The target was the UPF0122 protein SAMN02910264_01909 from Eubacteriales, possibly a single domain of it.

Target sequence: MREKSVRTDLLLDFYGNLLTPKMRRTCESYYNDDLTLAEIAESEGISRQGVHDTVKRAEKQLEEYEEKLGLLKLFEMQQAKAKIALEHIKSGDTDKAAKELEELIEEM

Starting binder: SDDDDDDDDDDDDDDESDKYLLRLLSELIEKAKEAAKAFFKNKNGRPSRGSGIRNYFLLQLFIEMREVVLEKQ

Structure prediction before any mutation:
Amino acid sequence: MREKSVRTDLLLDFYGNLLTPKMRRTCESYYNDDLTLAEIAESEGISRQGVHDTVKRAEKQLEEYEEKLGLLKLFEMQQAKAKIALEHIKSGDTDKAAKELEELIEEM
Amino acid sequence: SDDDDDDDDDDDDDDESDKYLLRLLSELIEKAKEAAKAFFKNKNGRPSRGSGIRNYFLLQLFIEMREVVLEKQ
């Protein structure tokens, strides 16, 4: 749990409603609000180790949901398509850009 | 011969293609803005809250595309 990456923020964006309310609150405090484990522990009236364990279990659940559902991977593919469309626009290949954007509209 | 017929028809198609591209981008921008509103409404100064973070990233790309298309016109 060393790096607070955008990946976990995105996983919470997709799957946070599938966590228990307690897990969700703790993870949002840690990842979205940038609170330390000590600050969360004080706020929630539990030990720092308890907060750490809750975050670790939630992270595992978020990754398991992603393994089964693939919503983050789909988003990464959408970003890649958008970047390809941008390249086509910059090179003047309007027809290829339009095809990429049409696919994005259907997926979103 | 080949160069005369195809090039003349492409003038109308190029203008229509740019207009079409801008319509697609407007639709994508509106979709991304709608979802990103939740991102900014829920938390001042904090990224990644709610369902908006993915659409914020996409919105920035779509805006850049629109600017490039407008500059070429």

Every structure and every effect on binding described here was computed, not measured.

Round 1 made three replacements in the starting binder, the first parent: S to D at position 17, F to P at position 62 and M to F at position 65. S17, in the first helix, had touched target T94. In the second helix, F62 had rested on target L104 and M108, and M65 among A82, A85, L86, I89 and L101. The sequence containing these replacements was predicted to bind far more loosely, and the parent was kept. No reliable pose emerged. Proline may have broken the helix, or phenylalanine overfilled methionine's site.

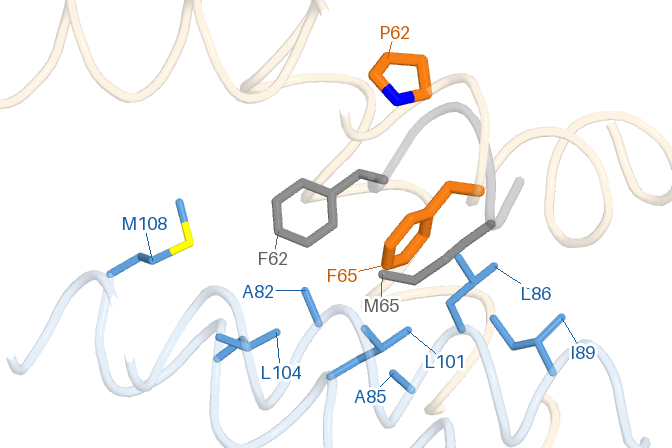
Replacements at binder positions 62 and 65, laid onto the parent's pose near target A82, L86, I89, L101, L104 and M108, with old side chains gray, new ones orange and target residues blue. The close-ups each come from a single predicted structure, whose polar contacts are dashed; the text follows the consensus of the predictions, so the two can differ.

Round 2 changed K to Y at position 43 and R to S at position 46, both in the binder's strands. K43 had no lasting partner, and R46 had grazed target D33. The variant was predicted to bind about as well and was not kept. Neither new residue held a contact, suggesting that these positions contributed little in this parent.

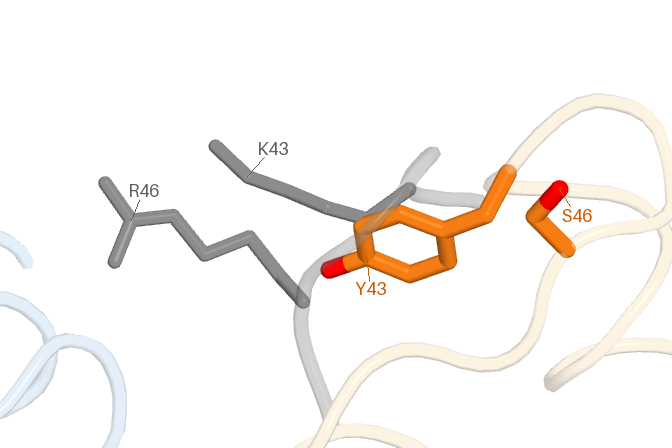
Replacements at binder positions 43 and 46, with the parent overlaid on the new pose.

Round 3 changed L to K at position 28, R to Q at position 46 and L to E at position 58. First-helix L28 had lain against target L101, L104 and I105, second-helix L58 against F75, Q79 and M108, and R46 lightly against D33. Upon these replacements, the modelled complex formed less readily, so the parent stayed. K28 reached only target M108, E58 lost Q79, and Q46 had no steady partner. Placing charges against largely nonpolar surfaces was probably costly.

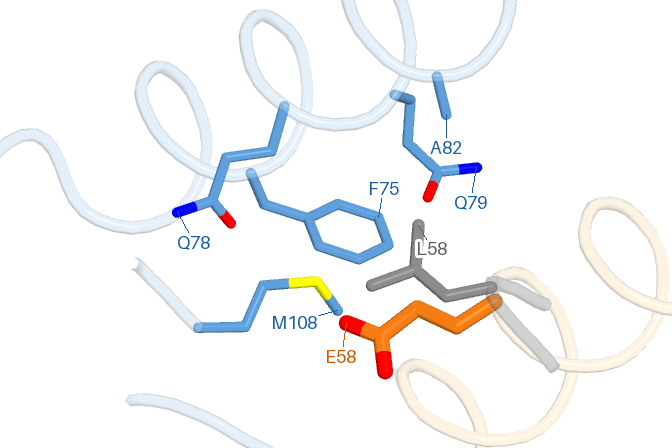
L to E at position 58, with target F75, Q78, Q79, A82 and M108.

Round 4 changed L to F at position 21, K to A at position 31 and R to K at position 54. In the first helix, L21 had touched target T94, A97 and A98, and K31 had touched M108. Second-helix R54 had formed a salt bridge with target D13 and leaned on F14 and F75. With these in place, the binder was expected to bind more loosely, and they were dropped. F21 added target I89 and L101, but A31 lost M108 and K54 lost the salt bridge, losses that may have outweighed the ring's reach.

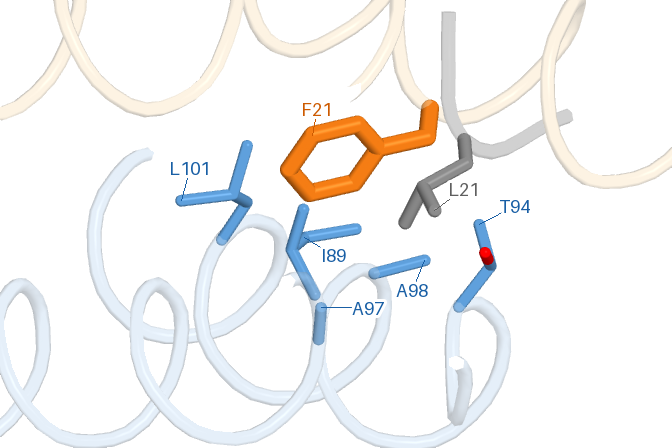
L to F at position 21, with target I89, T94, A97, A98 and L101.

Round 5 changed L to Y at position 21, L to Q at position 58 and K to L at position 72. The leucines had covered the patches around target A97 and F75, and K72, late in the second helix, had hydrogen-bonded to the backbone of target I89. The prediction put this variant far behind the parent, which remained. It could not be placed reliably, perhaps because both leucine sites had received polar groups.

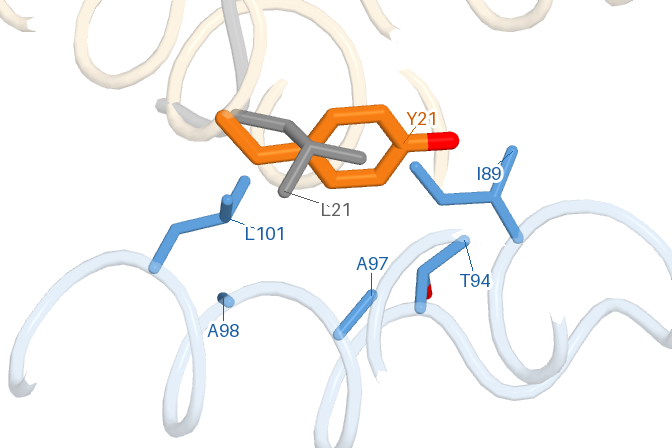
L to Y at position 21, with target I89, T94, A97, A98 and L101.

Round 6 changed R to K at position 46 and P to L at position 47, in the second strand. R46 had brushed target D33, and P47 had no steady contact. Predicted binding afterwards was about the same, and the parent stood. K46 skimmed target D33 and L35, while L47 stayed free. Binder R49 gained bonds to target D9 and Y31 without evident benefit.

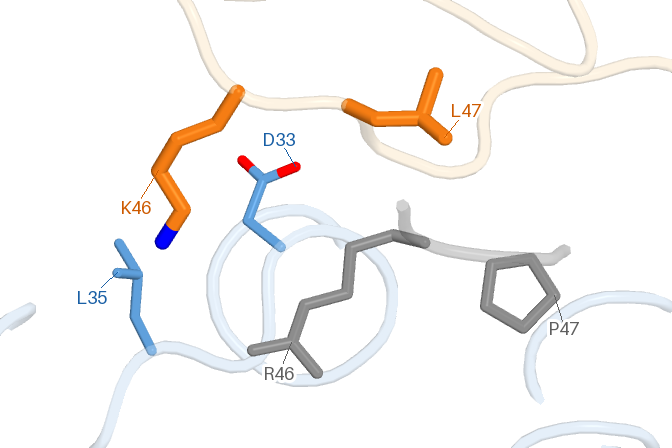
Replacements at binder positions 46 and 47 near target D33 and L35, with the parent overlaid on the new pose.

Round 7 changed L to N at position 24 and K to M at position 31. First-helix L24 had nestled among target A98, L101, E102 and I105, and K31 had met M108. The sequence containing this pair was predicted to bind far more loosely and was discarded. Its pose was uncertain. A short, polar asparagine probably suited leucine's site poorly, although it was not tested alone.

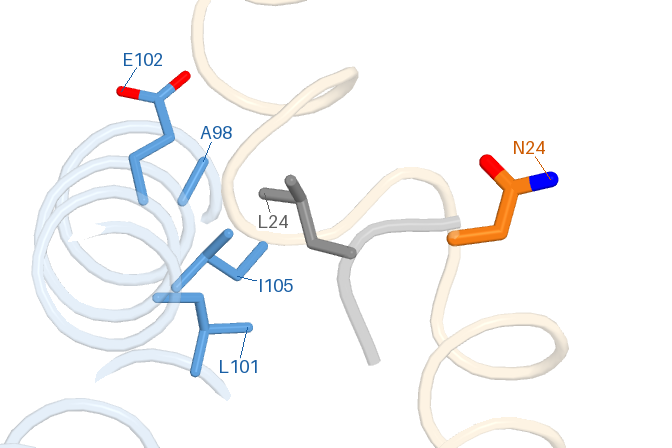
L to N at position 24, laid onto the parent's pose beside target A98, L101, E102 and I105.

Round 8 changed L to W at position 21, K to R at position 31 and K to E at position 72. The old residues had met the target's A97 patch, M108 and the I89 backbone, respectively. The variant was predicted to bind far worse and was set aside. No dependable pose was found, so crowding by the bulky tryptophan was only one possible cause.

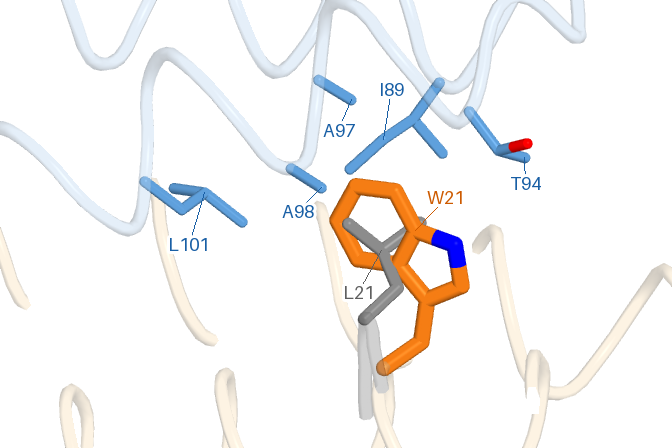
L to W at position 21, with target I89, T94, A97, A98 and L101.

Round 9 changed L to F at position 58 and V to F at position 68, both in the second helix. L58 had touched target F75, Q79 and M108, and V68 had touched I89 and K90. Upon these replacements, the modelled complex formed about as readily, leaving the parent in place. Both rings kept the old contacts, and F58 added target Q78 and A82, while binder L61 lost A82. Both sites seemed to tolerate extra nonpolar bulk.

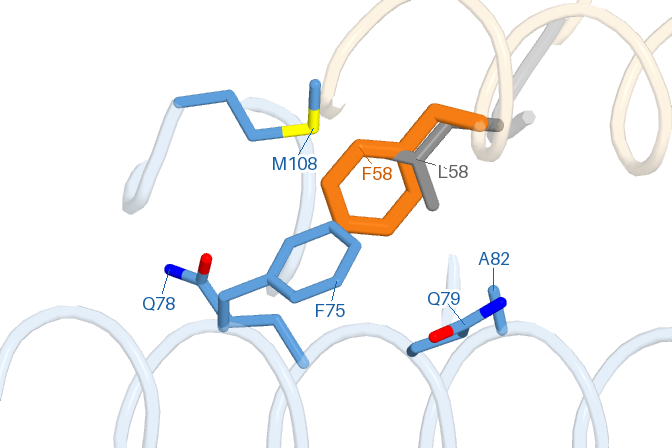
L to F at position 58, with target F75, Q78, Q79, A82 and M108.

Round 10 changed L to F at position 21, S to T at position 48 and E to F at position 64. L21 had sat on the target's A97 patch, second-strand S48 had hydrogen-bonded to target N32, and second-helix E64 had touched target L86 and paired with K90. Once these were made, the binder was expected to bind far more loosely, and the parent was retained. With no trustworthy pose, the cause was unclear, though bulk at 21 or the removed salt bridge could have contributed.

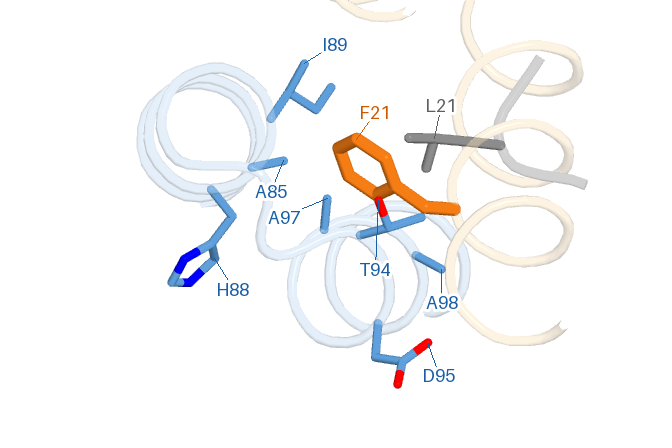
L to F at position 21, laid onto the parent's pose near target A85, H88, I89, T94, A97 and A98.

Round 11 changed L to Y at position 28, G to D at position 52 and V to E at position 68. L28 had contacted target L101, L104 and I105, the backbone of loop residue G52 had bonded to target D13, and V68 had met I89 and K90. If tested, this variant would be expected to fall far behind the parent, and it was dropped. Y28 retained only target I105, D52 lost its contact, and E68 kept its partners. Tyrosine may have fitted badly, and target D13 may have repelled the aspartate.

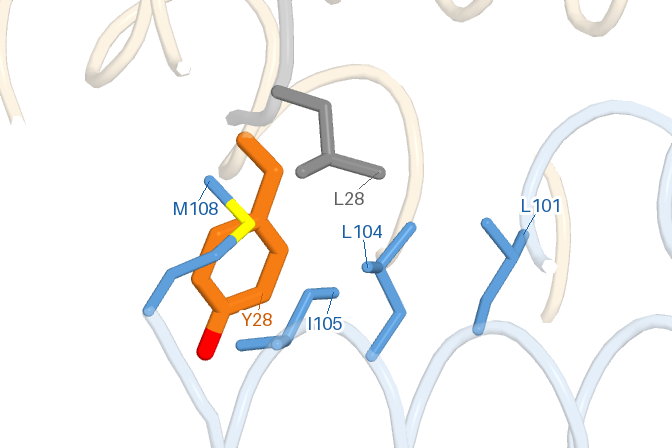
L to Y at position 28, with target L101, L104, I105 and M108.

Round 12 changed N to Y at position 42 and P to M at position 47, strand positions without steady target contacts. Predicted binding afterwards was stronger, and this variant became the parent. Neither new side chain engaged the target, but binder R49 now lay against target N32 and hydrogen-bonded to the backbones of Y31 and N32. The pair may have helped indirectly, by resettling the strands.

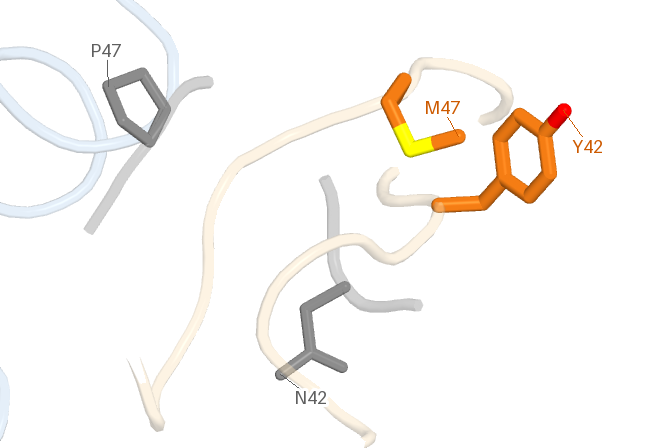
Replacements at binder positions 42 and 47, with the earlier binder overlaid on the new pose.

Round 13 changed S to T at position 48 and R to L at position 54. In this parent S48 had touched target D33, and R54 had bridged to D13 beside F14 and F75. The sequence containing both was predicted to bind more loosely and was not kept. L54 lay against target L10, F14 and F75, T48 lost its contact, and binder R49 lost its hold on Y31 and N32. Nonpolar contact apparently could not make up for the missing polar bonds.

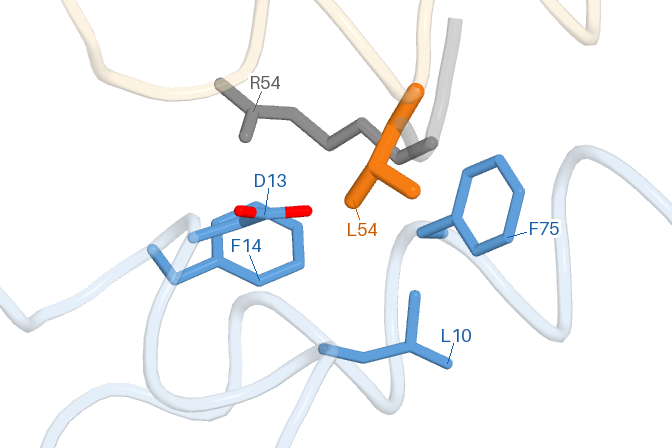
R to L at position 54, with target L10, D13, F14 and F75.

Round 14 changed D to R at position 14, A to N at position 32 and V to L at position 68. In the first helix, D14 had no steady partner and A32 had grazed target M108, while V68 had touched target I89 and K90. The variant was predicted to bind better and became the parent. The new residues' contacts were unchanged, but binder L21 gained target I89 and L101, and binder I53's backbone bonded to D13. Leucine might have seated the helices better, though the contacts did not single out any replacement.

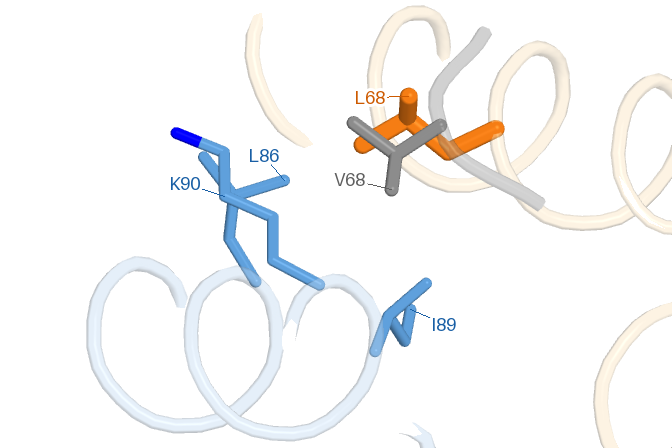
V to L at position 68, with target L86, I89 and K90.

Round 15 changed L to I at position 21, L to T at position 25 and R to L at position 54. L21 had spanned target I89, T94, A97, A98 and L101, first-helix L25 had touched L101, and R54 had paired with D13. Upon these replacements, the modelled complex formed far less readily, so the parent stayed. I21 lost target I89, T25 hardly reached L101, and L54 lost D13. Strand bonds to target D9 and D33 also vanished. Weakening several regions together probably explained the large drop.

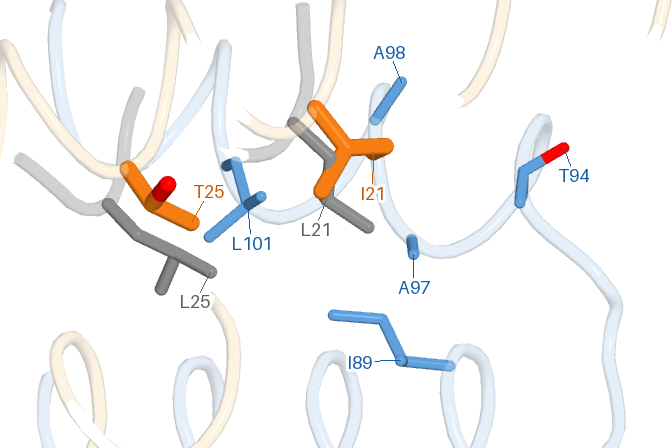
Replacements at binder positions 21 and 25, with target I89, T94, A97, A98 and L101.

Round 16 changed L to I at position 21, F to Y at position 57 and K to L at position 72. L21 had covered the target's A97 patch, second-helix F57 had touched target V6 and F75, and K72 had bonded to I89. With these in place, the binder was expected to bind about as before, and the parent was kept. I21 retained only target T94 and A98, Y57 only V6, and L72 merely brushed I89. The lost contacts seemed dispensable, pointing to positions 25 and 54 for the previous round's drop.

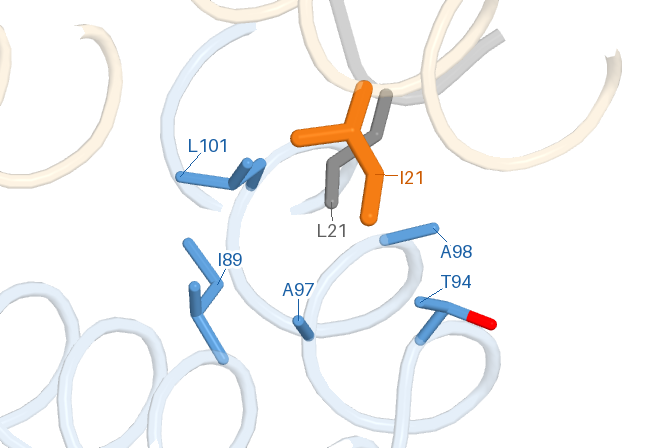
L to I at position 21, with target I89, T94, A97, A98 and L101.

Round 17 changed L to I at position 28, N to R at position 32 and R to W at position 49. L28 had touched target L101, L104 and I105, and binder N32 had grazed M108. Second-strand R49 had formed salt bridges with target D9 and D34 and contacted target Y31 and N32. The prediction placed this variant far behind the parent, which remained. I28 traded target L104 for M108, R32 bonded to Q78, and W49 held nothing. Losing arginine's polar network was a likely cause, though not an isolated one.

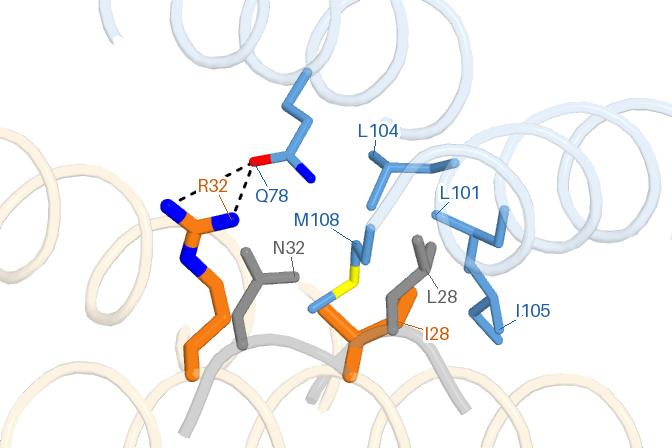
Replacements at binder positions 28 and 32 near target Q78, L101, L104, I105 and M108, with the parent overlaid on the new pose.

Round 18 changed K to T at position 43 and L to I at position 58. K43 had by now formed a salt bridge with target D33, and L58 had touched F75, Q79 and M108. Predicted binding afterwards was weaker, and the pair was dropped. T43 lost its contact, I58 traded target M108 for Q78, and binder S48 and R49 lost contacts too. The lysine may have helped anchor the strands in this parent.

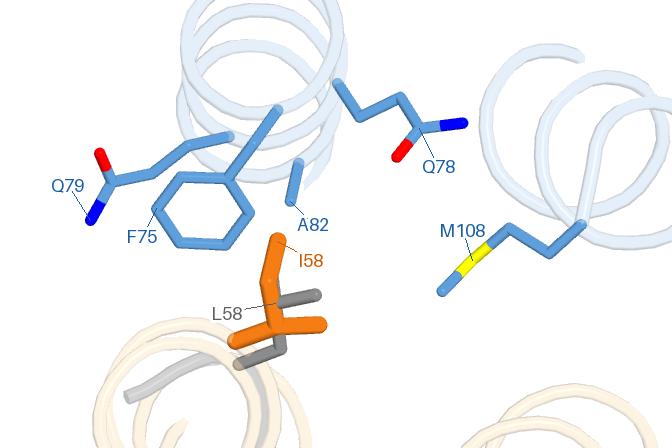
L to I at position 58, with target F75, Q78, Q79, A82 and M108.

Round 19 changed R to H at position 49, E to R at position 64 and K to D at position 72. R49 had bridged target D9 and D34, E64 had touched L86, and K72 had bonded to I89. The sequence containing these was predicted to bind more loosely and was not kept. H49 held only target N32, R64 still touched L86, and D72 had no steady partner. The missing salt bridges again offered a plausible explanation.

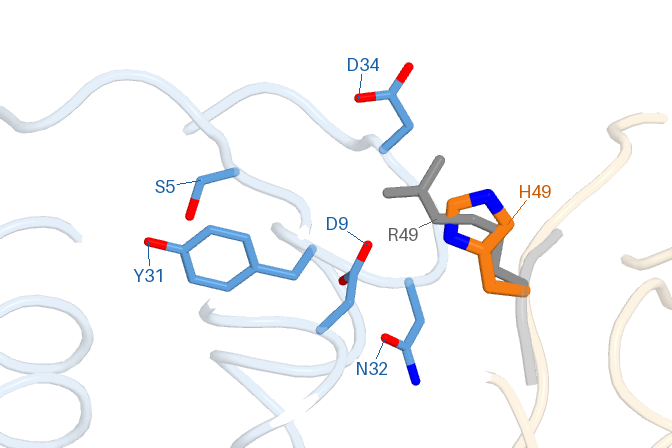
R to H at position 49, with target S5, D9, Y31, N32 and D34.

The best design came from round 14 and was predicted to bind far better than the start, with a confidently modelled interface. It carried D to R at position 14, A to N at position 32, N to Y at position 42, P to M at position 47 and V to L at position 68.

Final binder: SDDDDDDDDDDDDRDESDKYLLRLLSELIEKNKEAAKAFFKYKNGRMSRGSGIRNYFLLQLFIEMRELVLEKQ

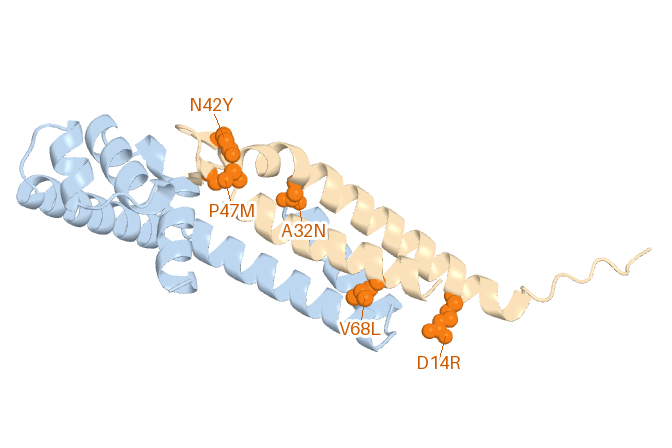
The whole final complex, with the target pale blue, the binder pale orange and side chains differing from the start as orange spheres.

The predictions favored two binder helices laying nonpolar side chains along the target from F75 to M108: leucines at 21, 24, 25, 28, 58, 61 and 68, with F62 and M65. Isoleucine at 21 and phenylalanines at 58 and 68 could be tolerated. Against the target's acidic D9, D13, D33 and D34, they favored binder K43, R49 and R54, supported by hydrogen bonds from S48 and the G52 backbone, with Y42 and M47 perhaps helping indirectly. Since replacements always came in groups, the warnings were inferences: avoid polar or charged residues at the leucine sites, aromatic rings at 21 or 28, proline within the second helix, an acid at 52, and loss of either arginine at 49 or 54.